# Exploring a nanobody against resistin-like beta

Target, resistin-like beta from Leptobrachium leishanense: MVTSKKSICDYTMKVTGIIIIISLGSVLTSGYNNECCLSDLVSMDNLLKSLADKIAGKIKLACFDVHEKTDTATCPEGSTPSSCTCGMACGSWDIRSGTTCHCQCENMDWTTARCCKTAVKN

Starting nanobody, numbered sequentially along its chain: QVQLQESGGGLVQAGGSLRLSCAASGSTSSILSTGWYRQAPGKEREFVAAINRDGRLRYADSVKGRFTISRDNAKNTVYLQMNSLKPEDTAVYYCAVIREDDPFQLYWGQGTQVTVSS

Here is the predicted structure of the unmutated complex.
Amino acid sequence: MVTSKKSICDYTMKVTGIIIIISLGSVLTSGYNNECCLSDLVSMDNLLKSLADKIAGKIKLACFDVHEKTDTATCPEGSTPSSCTCGMACGSWDIRSGTTCHCQCENMDWTTARCCKTAVKN
Amino acid sequence: QVQLQESGGGLVQAGGSLRLSCAASGSTSSILSTGWYRQAPGKEREFVAAINRDGRLRYADSVKGRFTISRDNAKNTVYLQMNSLKPEDTAVYYCAVIREDDPFQLYWGQGTQVTVSS
């Protein structure tokens, strides 16, 4: 008659076909004072979303520029280039190794990388 | 701030010449490069020529050998000498600068019209 309510939630999450095989197949219809099945999953999901929103509200993107008098400019550790700009009216560039702006035109006089990192708001 | 004033545009017959001037005022010591761009009606603005602080030059392929960019540092003025003009050179010509303290933004002048008649 009565199934273990703790075991029901665990089985429901792992195998939806338990109803076919096992006397545990009444998982979704059993009453349980500590019902952990669907309602607990929805509550946990809501809590996780609320925490994620609060964390996201504390994070900002902080950016600074690195300027070099050559055809490359490298972002320091902990930051990554979000964009590049080049001297000599060069509009052709690439980002190497996820860290370095490289201006592709001949005879480059400068390269500037806009380097960005995540930072915590106060 | 940098302010740019273009001059020297006008109407000229094909094969003729014009000299454009871009006079810069304000915080000119931060200028990394000065360039000329042009925009014909219904077309996107395109690069023409540039000169950087070190005197290096770059030209668009379509103007090489016909146009010459130069600079007078005493006057904070950059020139574009345009020779052997063609009707396809007809456009509004803009001066623009790139500044060391904001190299991701071009600072534009108001433009000067160049019209080349056939």

All structures and effects on binding are a prediction model's presumably sensible guesses; nothing here is measured.

## Round 1: A50Y and P103F

Combining A50Y in the binder's CDR2 with P103F in CDR3 gives a poorer predicted binder than the starting design, which serves as the reference until a variant surpasses it. Both replacements add bulky aromatic rings. Neither design settles reliably on the target, so contacts cannot explain the result.

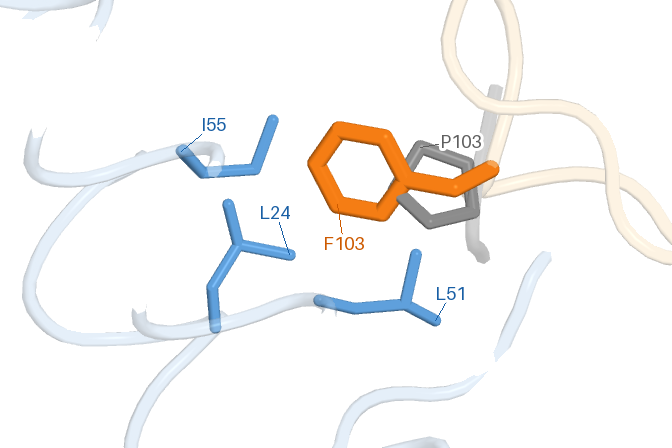
P103F near target L24, L51 and I55, with the old binder overlaid on the new pose (old side chain gray, new orange, target residues blue). In every panel, a dashed line is a polar contact in that particular model; the discussion ignores those that don't recur across predictions.

## Round 2: A50G

A50G is expected to hurt. Glycine removes a methyl group from CDR2 and allows more backbone motion, but the binder's placement remains too uncertain to identify a lost contact.

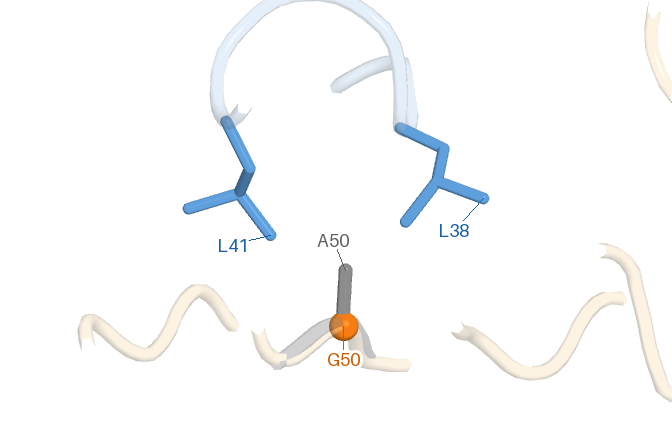
A50G near target L38 and L41, with the old binder overlaid on the new pose.

## Round 3: P103A

With P103A, the nanobody is a poorer predicted binder. Alanine frees CDR3 from the constraint of proline's ring, yet no dependable binding arrangement emerges.

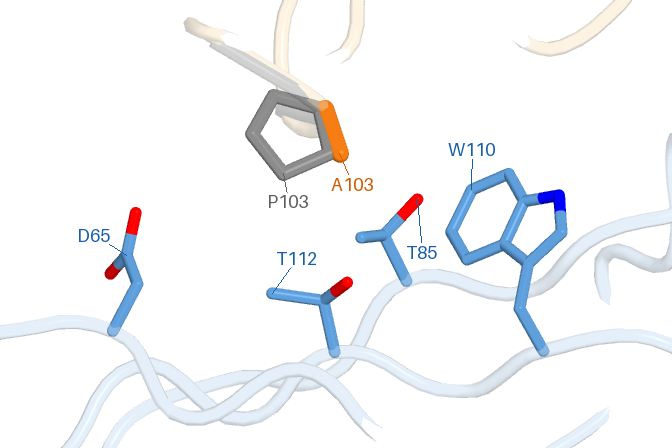
P103A with target D65, T85, W110 and T112.

## Round 4: R56G and F104L

Together, R56G and F104L are expected to hurt. CDR2 loses a long, positively charged side chain, and CDR3 loses an aromatic ring. With two changes and an unresolved interface, neither can be singled out.

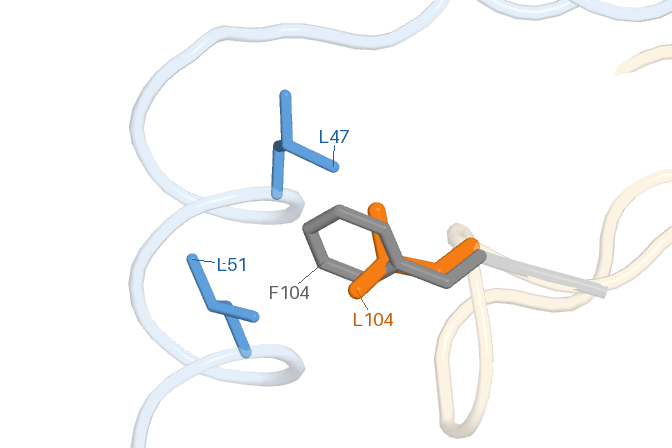
F104L near target L47 and L51, with the old binder superimposed on the new pose.

## Round 5: F104I

F104I makes a poorer predicted binder. This CDR3 position stays hydrophobic but trades a flat ring for a branched chain. Shape or size may therefore matter, though there are no trustworthy contacts to confirm it.

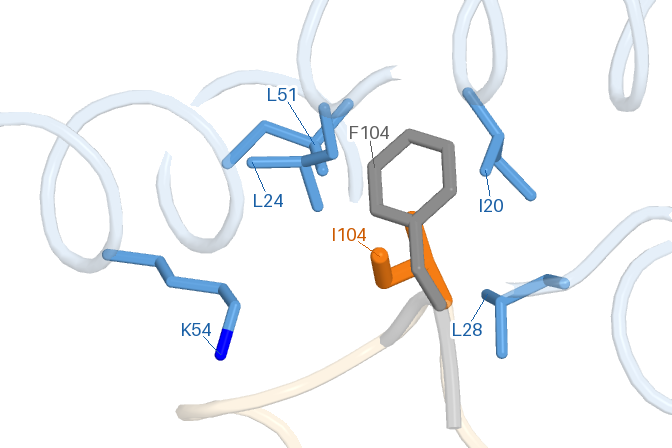
F104I with target I20, L24, L28, L51 and K54, the old binder overlaid on the new pose.

## Round 6: L32F

In CDR1, L32F is expected to hurt. The side chain becomes larger and more rigid, while the binder's location on the target stays unclear.

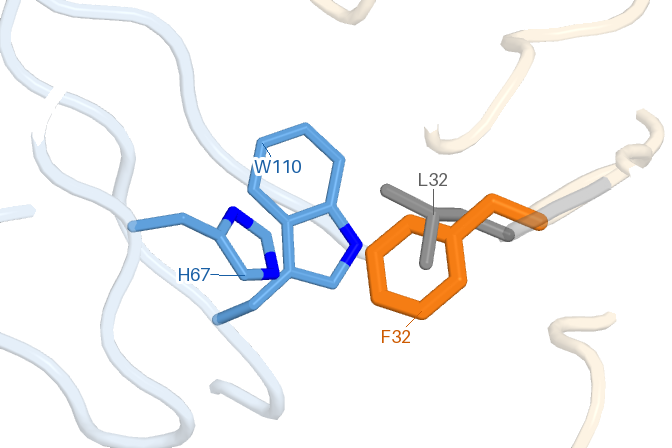
L32F beside target H67 and W110.

## Round 7: P103G

The P103G variant is a poorer predicted binder. As with alanine, loosening CDR3 produces no settled interface, suggesting that flexibility alone is not what this loop lacks.

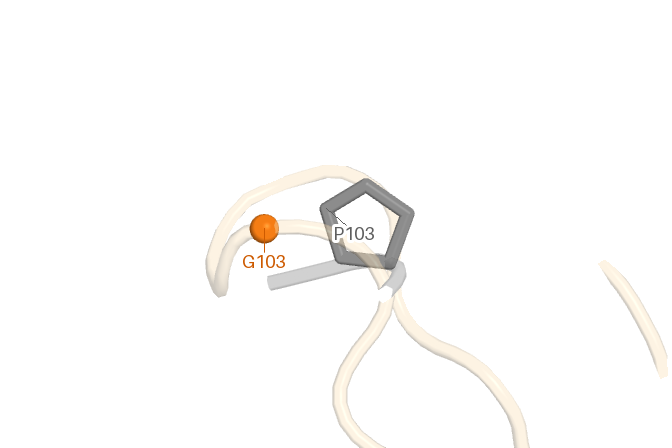
P103G, with the old binder overlaid on the new pose and no target residue near enough to draw.

## Round 8: L57I

L57I is expected to make little difference, and it is not kept. This CDR2 replacement moves a branch point while preserving size and hydrophobicity. Neither version docks convincingly.

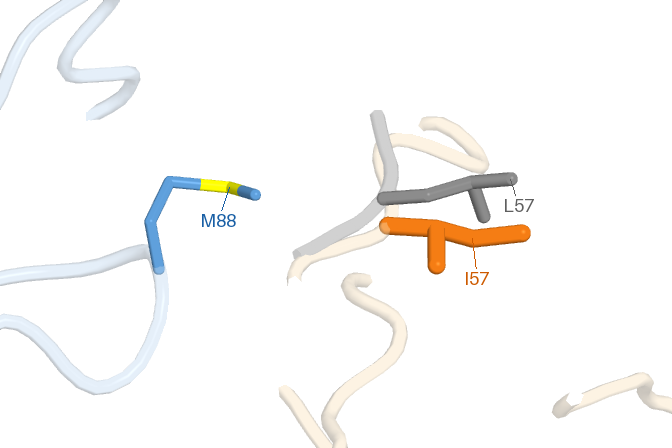
L57I beside target M88.

## Round 9: R58D and F104D

Pairing R58D with F104D yields a poorer predicted binder. One reverses a charge in CDR2, and the other puts an acid in place of a CDR3 ring. The uncertain complex does not show which matters more.

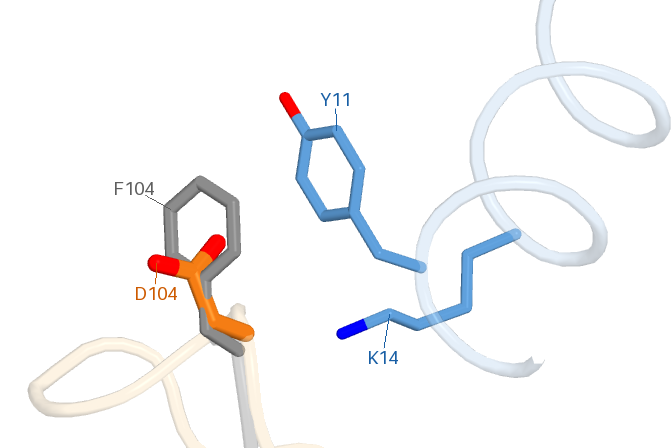
F104D near target Y11 and K14, with the old binder superimposed on the new pose.

## Round 10: F104Y

F104Y is expected to hurt. Tyrosine keeps the ring and adds a hydroxyl, so aromatic residues are apparently not interchangeable here. No reliable contacts indicate why.

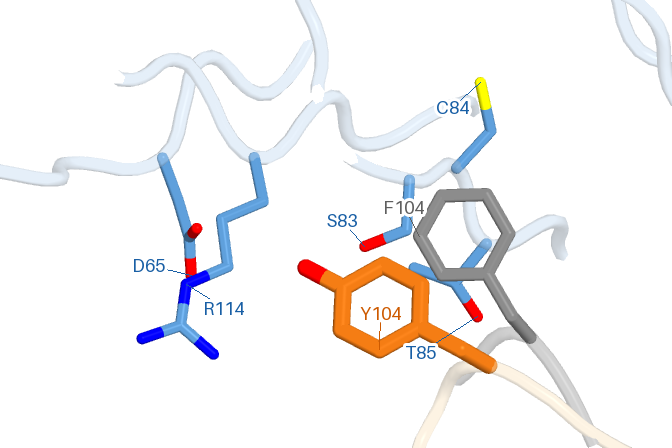
F104Y with target D65, S83, C84, T85 and R114, the old binder overlaid on the new pose.

## Round 11: F104Q

F104Q gives a poorer predicted binder. Glutamine offers hydrogen bonds in exchange for the ring's broad surface, but the binder's placement is still unresolved.

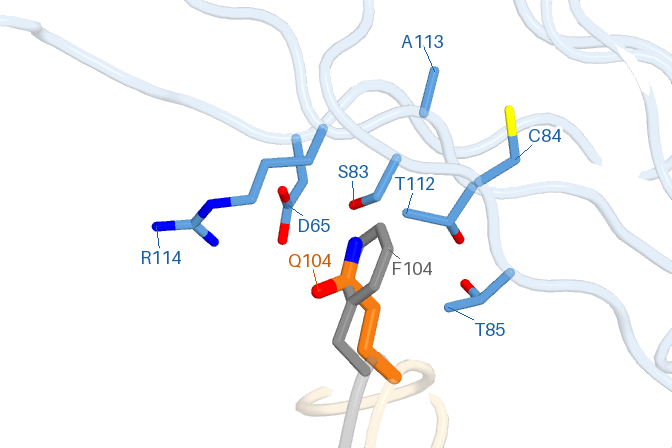
F104Q with target D65, S83, C84, T85, T112, A113 and R114.

## Round 12: R58I and I98V

The combination of R58I and I98V is expected to hurt, leaving the starting design as the reference. CDR2 loses a positive charge, and a CDR3 side chain shrinks by one carbon. Their separate effects are unknown, and the contacts are too doubtful to interpret.

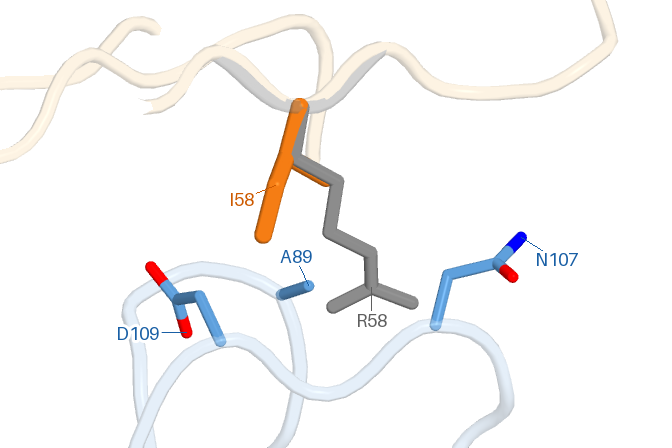
R58I near target A89, N107 and D109, with the old binder overlaid on the new pose.

## Round 13: P103V and F104W

P103V and F104W together make a far better predicted binder, which becomes the reference. Where the old CDR3 has no dependable contacts, the new one rests on the target's strands. Binder V103 hydrogen-bonds through its backbone to target T85 and lies against T85, W110 and T112. Binder W104 spreads across target D65, S83, C84, T85, T112, A113 and R114, forming a hydrogen bond to D65.

Valine favors an extended backbone and has the backbone NH that proline lacks. Alanine and glycine also have that NH, but offer less surface. Tryptophan combines a hydrogen-bond donor with a larger ring system than phenylalanine or tyrosine. These features plausibly suit the site, but neither replacement is tested alone, so the credit belongs to the pair.

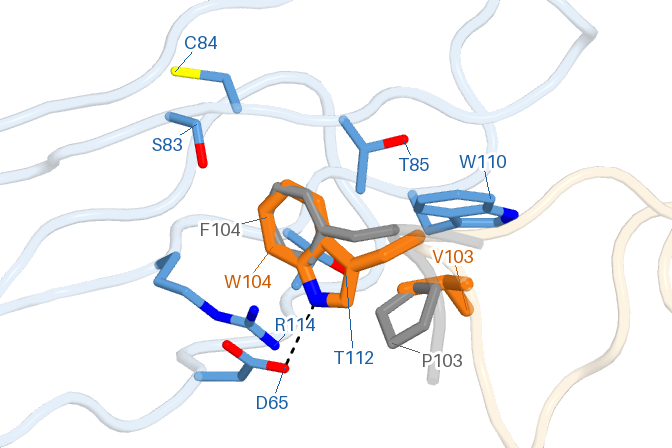
F104W and P103V with target D65, S83, C84, T85, W110, T112 and R114.

## Round 14: I98L

I98L is expected to hurt greatly and is dropped. In the reference, CDR3 residue I98 presses against target W110; with leucine, the binder no longer has a well-defined placement. Since the two side chains are isomers, the fit against the target's ring probably depends on where they branch.

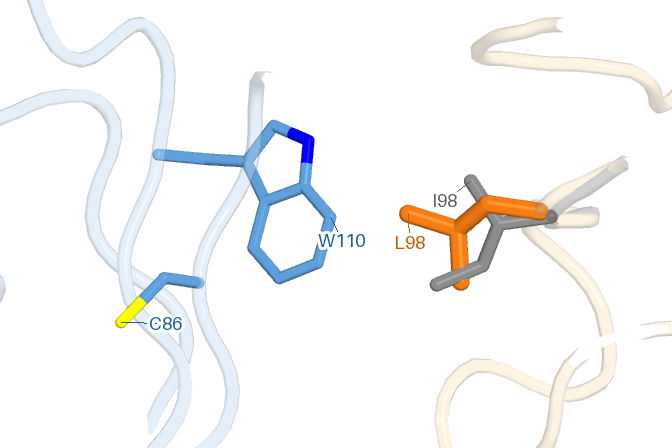
I98L with target C86 and W110, the variant overlaid on the earlier design's pose.

## Round 15: L57D

L57D is expected to help, and it joins the reference. In CDR2, leucine only grazes target M88, whereas aspartate makes a hydrogen bond through its backbone to target N107. A polar side chain may suit this lightly engaged position better than leucine or isoleucine, perhaps letting the loop adjust. Any role of the charge in that backbone bond would be indirect.

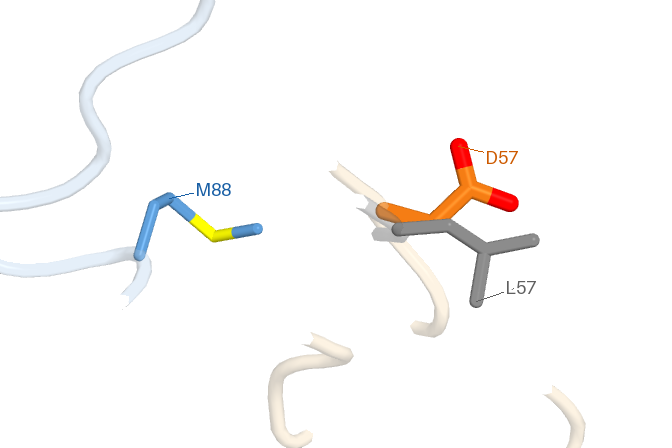
L57D beside target M88.

## Round 16: V103I

V103I produces a poorer predicted binder, so valine stays. Isoleucine preserves the backbone hydrogen bond to target T85 and the contacts with T85, W110 and T112. However, the neighboring binder residue W104 loses touch with target T112. The extra carbon may nudge the tryptophan out of its best fit, a reason to inspect a replacement's neighbors too.

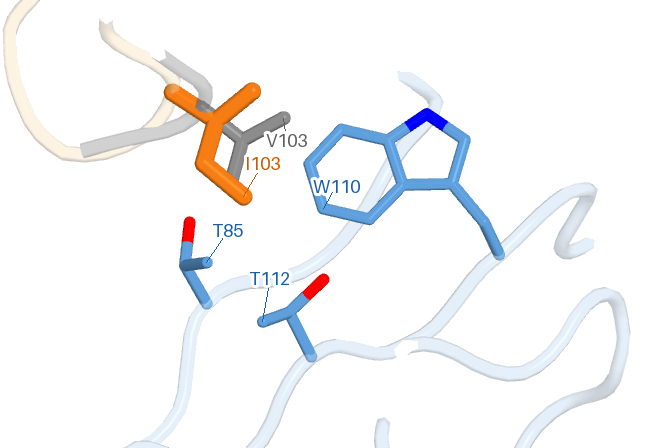
V103I with target T85, W110 and T112.

## Round 17: S33D

With S33D, the design is a better predicted binder and becomes the reference. The CDR1 serine has no consistent target partner. Aspartate reaches target G87 and hydrogen-bonds to W110 and the backbone of M88.

There are apparent costs: binder D33 sits near the similarly negative target D109, and binder R56 loses its hydrogen bond to the backbone of target N107. The new interactions presumably outweigh both.

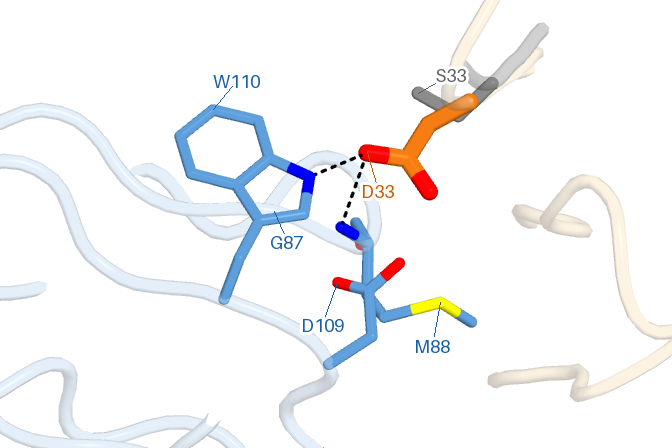
S33D with target G87, M88, D109 and W110.

## Round 18: N52Y

N52Y is expected to hurt severely and is not kept. In CDR2, asparagine nestles against target M88 and D109 and hydrogen-bonds to D109. Tyrosine still touches D109 but loses that bond and the M88 contact.

Other binder residues change partners. D33 trades its contact with target G87 for one with M88, and D57 loses its bond to target N107. Binder R56 leaves target M88 while regaining its bond to the N107 backbone, and binder R53 comes near the likewise positive target K69. The bulky ring seems to disturb a network that accommodates a small amide.

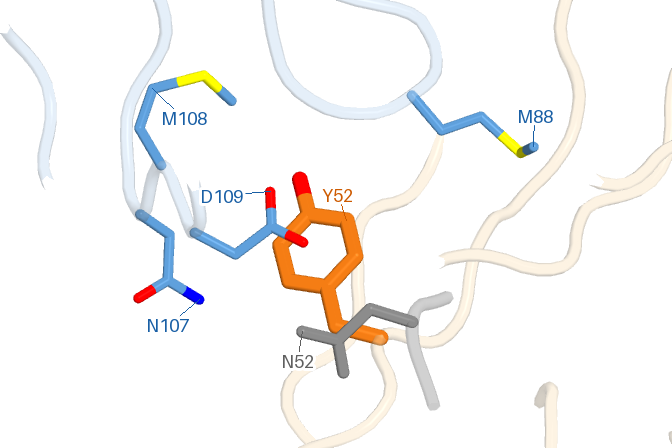
N52Y with target M88, N107, M108 and D109.

## The resulting design

The best design comes from round 17 and carries S33D, L57D, P103V and F104W. It is a far better predicted binder than the start, with a confidently modelled interface.

Final sequence: QVQLQESGGGLVQAGGSLRLSCAASGSTSSILDTGWYRQAPGKEREFVAAINRDGRDRYADSVKGRFTISRDNAKNTVYLQMNSLKPEDTAVYYCAVIREDDVWQLYWGQGTQVTVSS

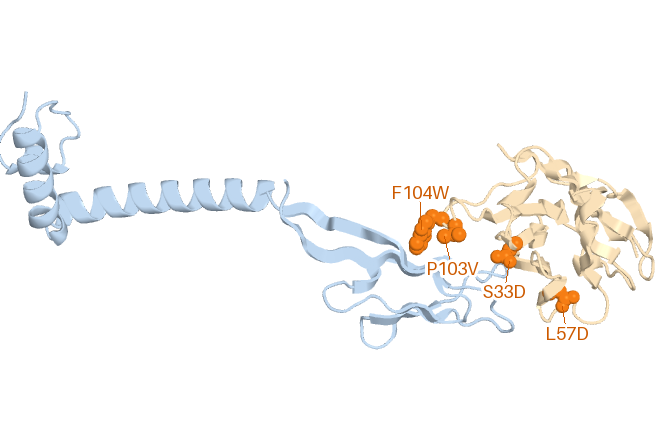
The whole final complex, with the target pale blue, the binder pale orange and side chains that differ from the start as orange spheres.

## What this target wants from a binder

On the target's strands, the predictions favor a compact valine at binder position 103 paired with tryptophan at 104, which covers a broad surface and bonds to target D65. Target W110 is a hub, met by the binder's hydrophobic L32, I98 and V103 and by a hydrogen bond from D33.

Along the target's loops, they favor short polar side chains: aspartate at binder positions 33 and 57, and asparagine at 52. Binder R56 hydrogen-bonds to the backbone of target M108, and R58 to those of M88 and A89, although neither arginine is tested alone. Binder A50 and framework residue F47 add nonpolar contacts with target M88 and A89, respectively.

The predictions argue against a bulky ring at binder position 52, leucine at 98 and enlarging V103 to isoleucine. L32F, A50G, alanine or glycine at 103, and isoleucine, tyrosine or glutamine at 104 are also disfavored, though tested only in the starting design. At this site, side-chain shape appears to matter even when the chemistry hardly changes.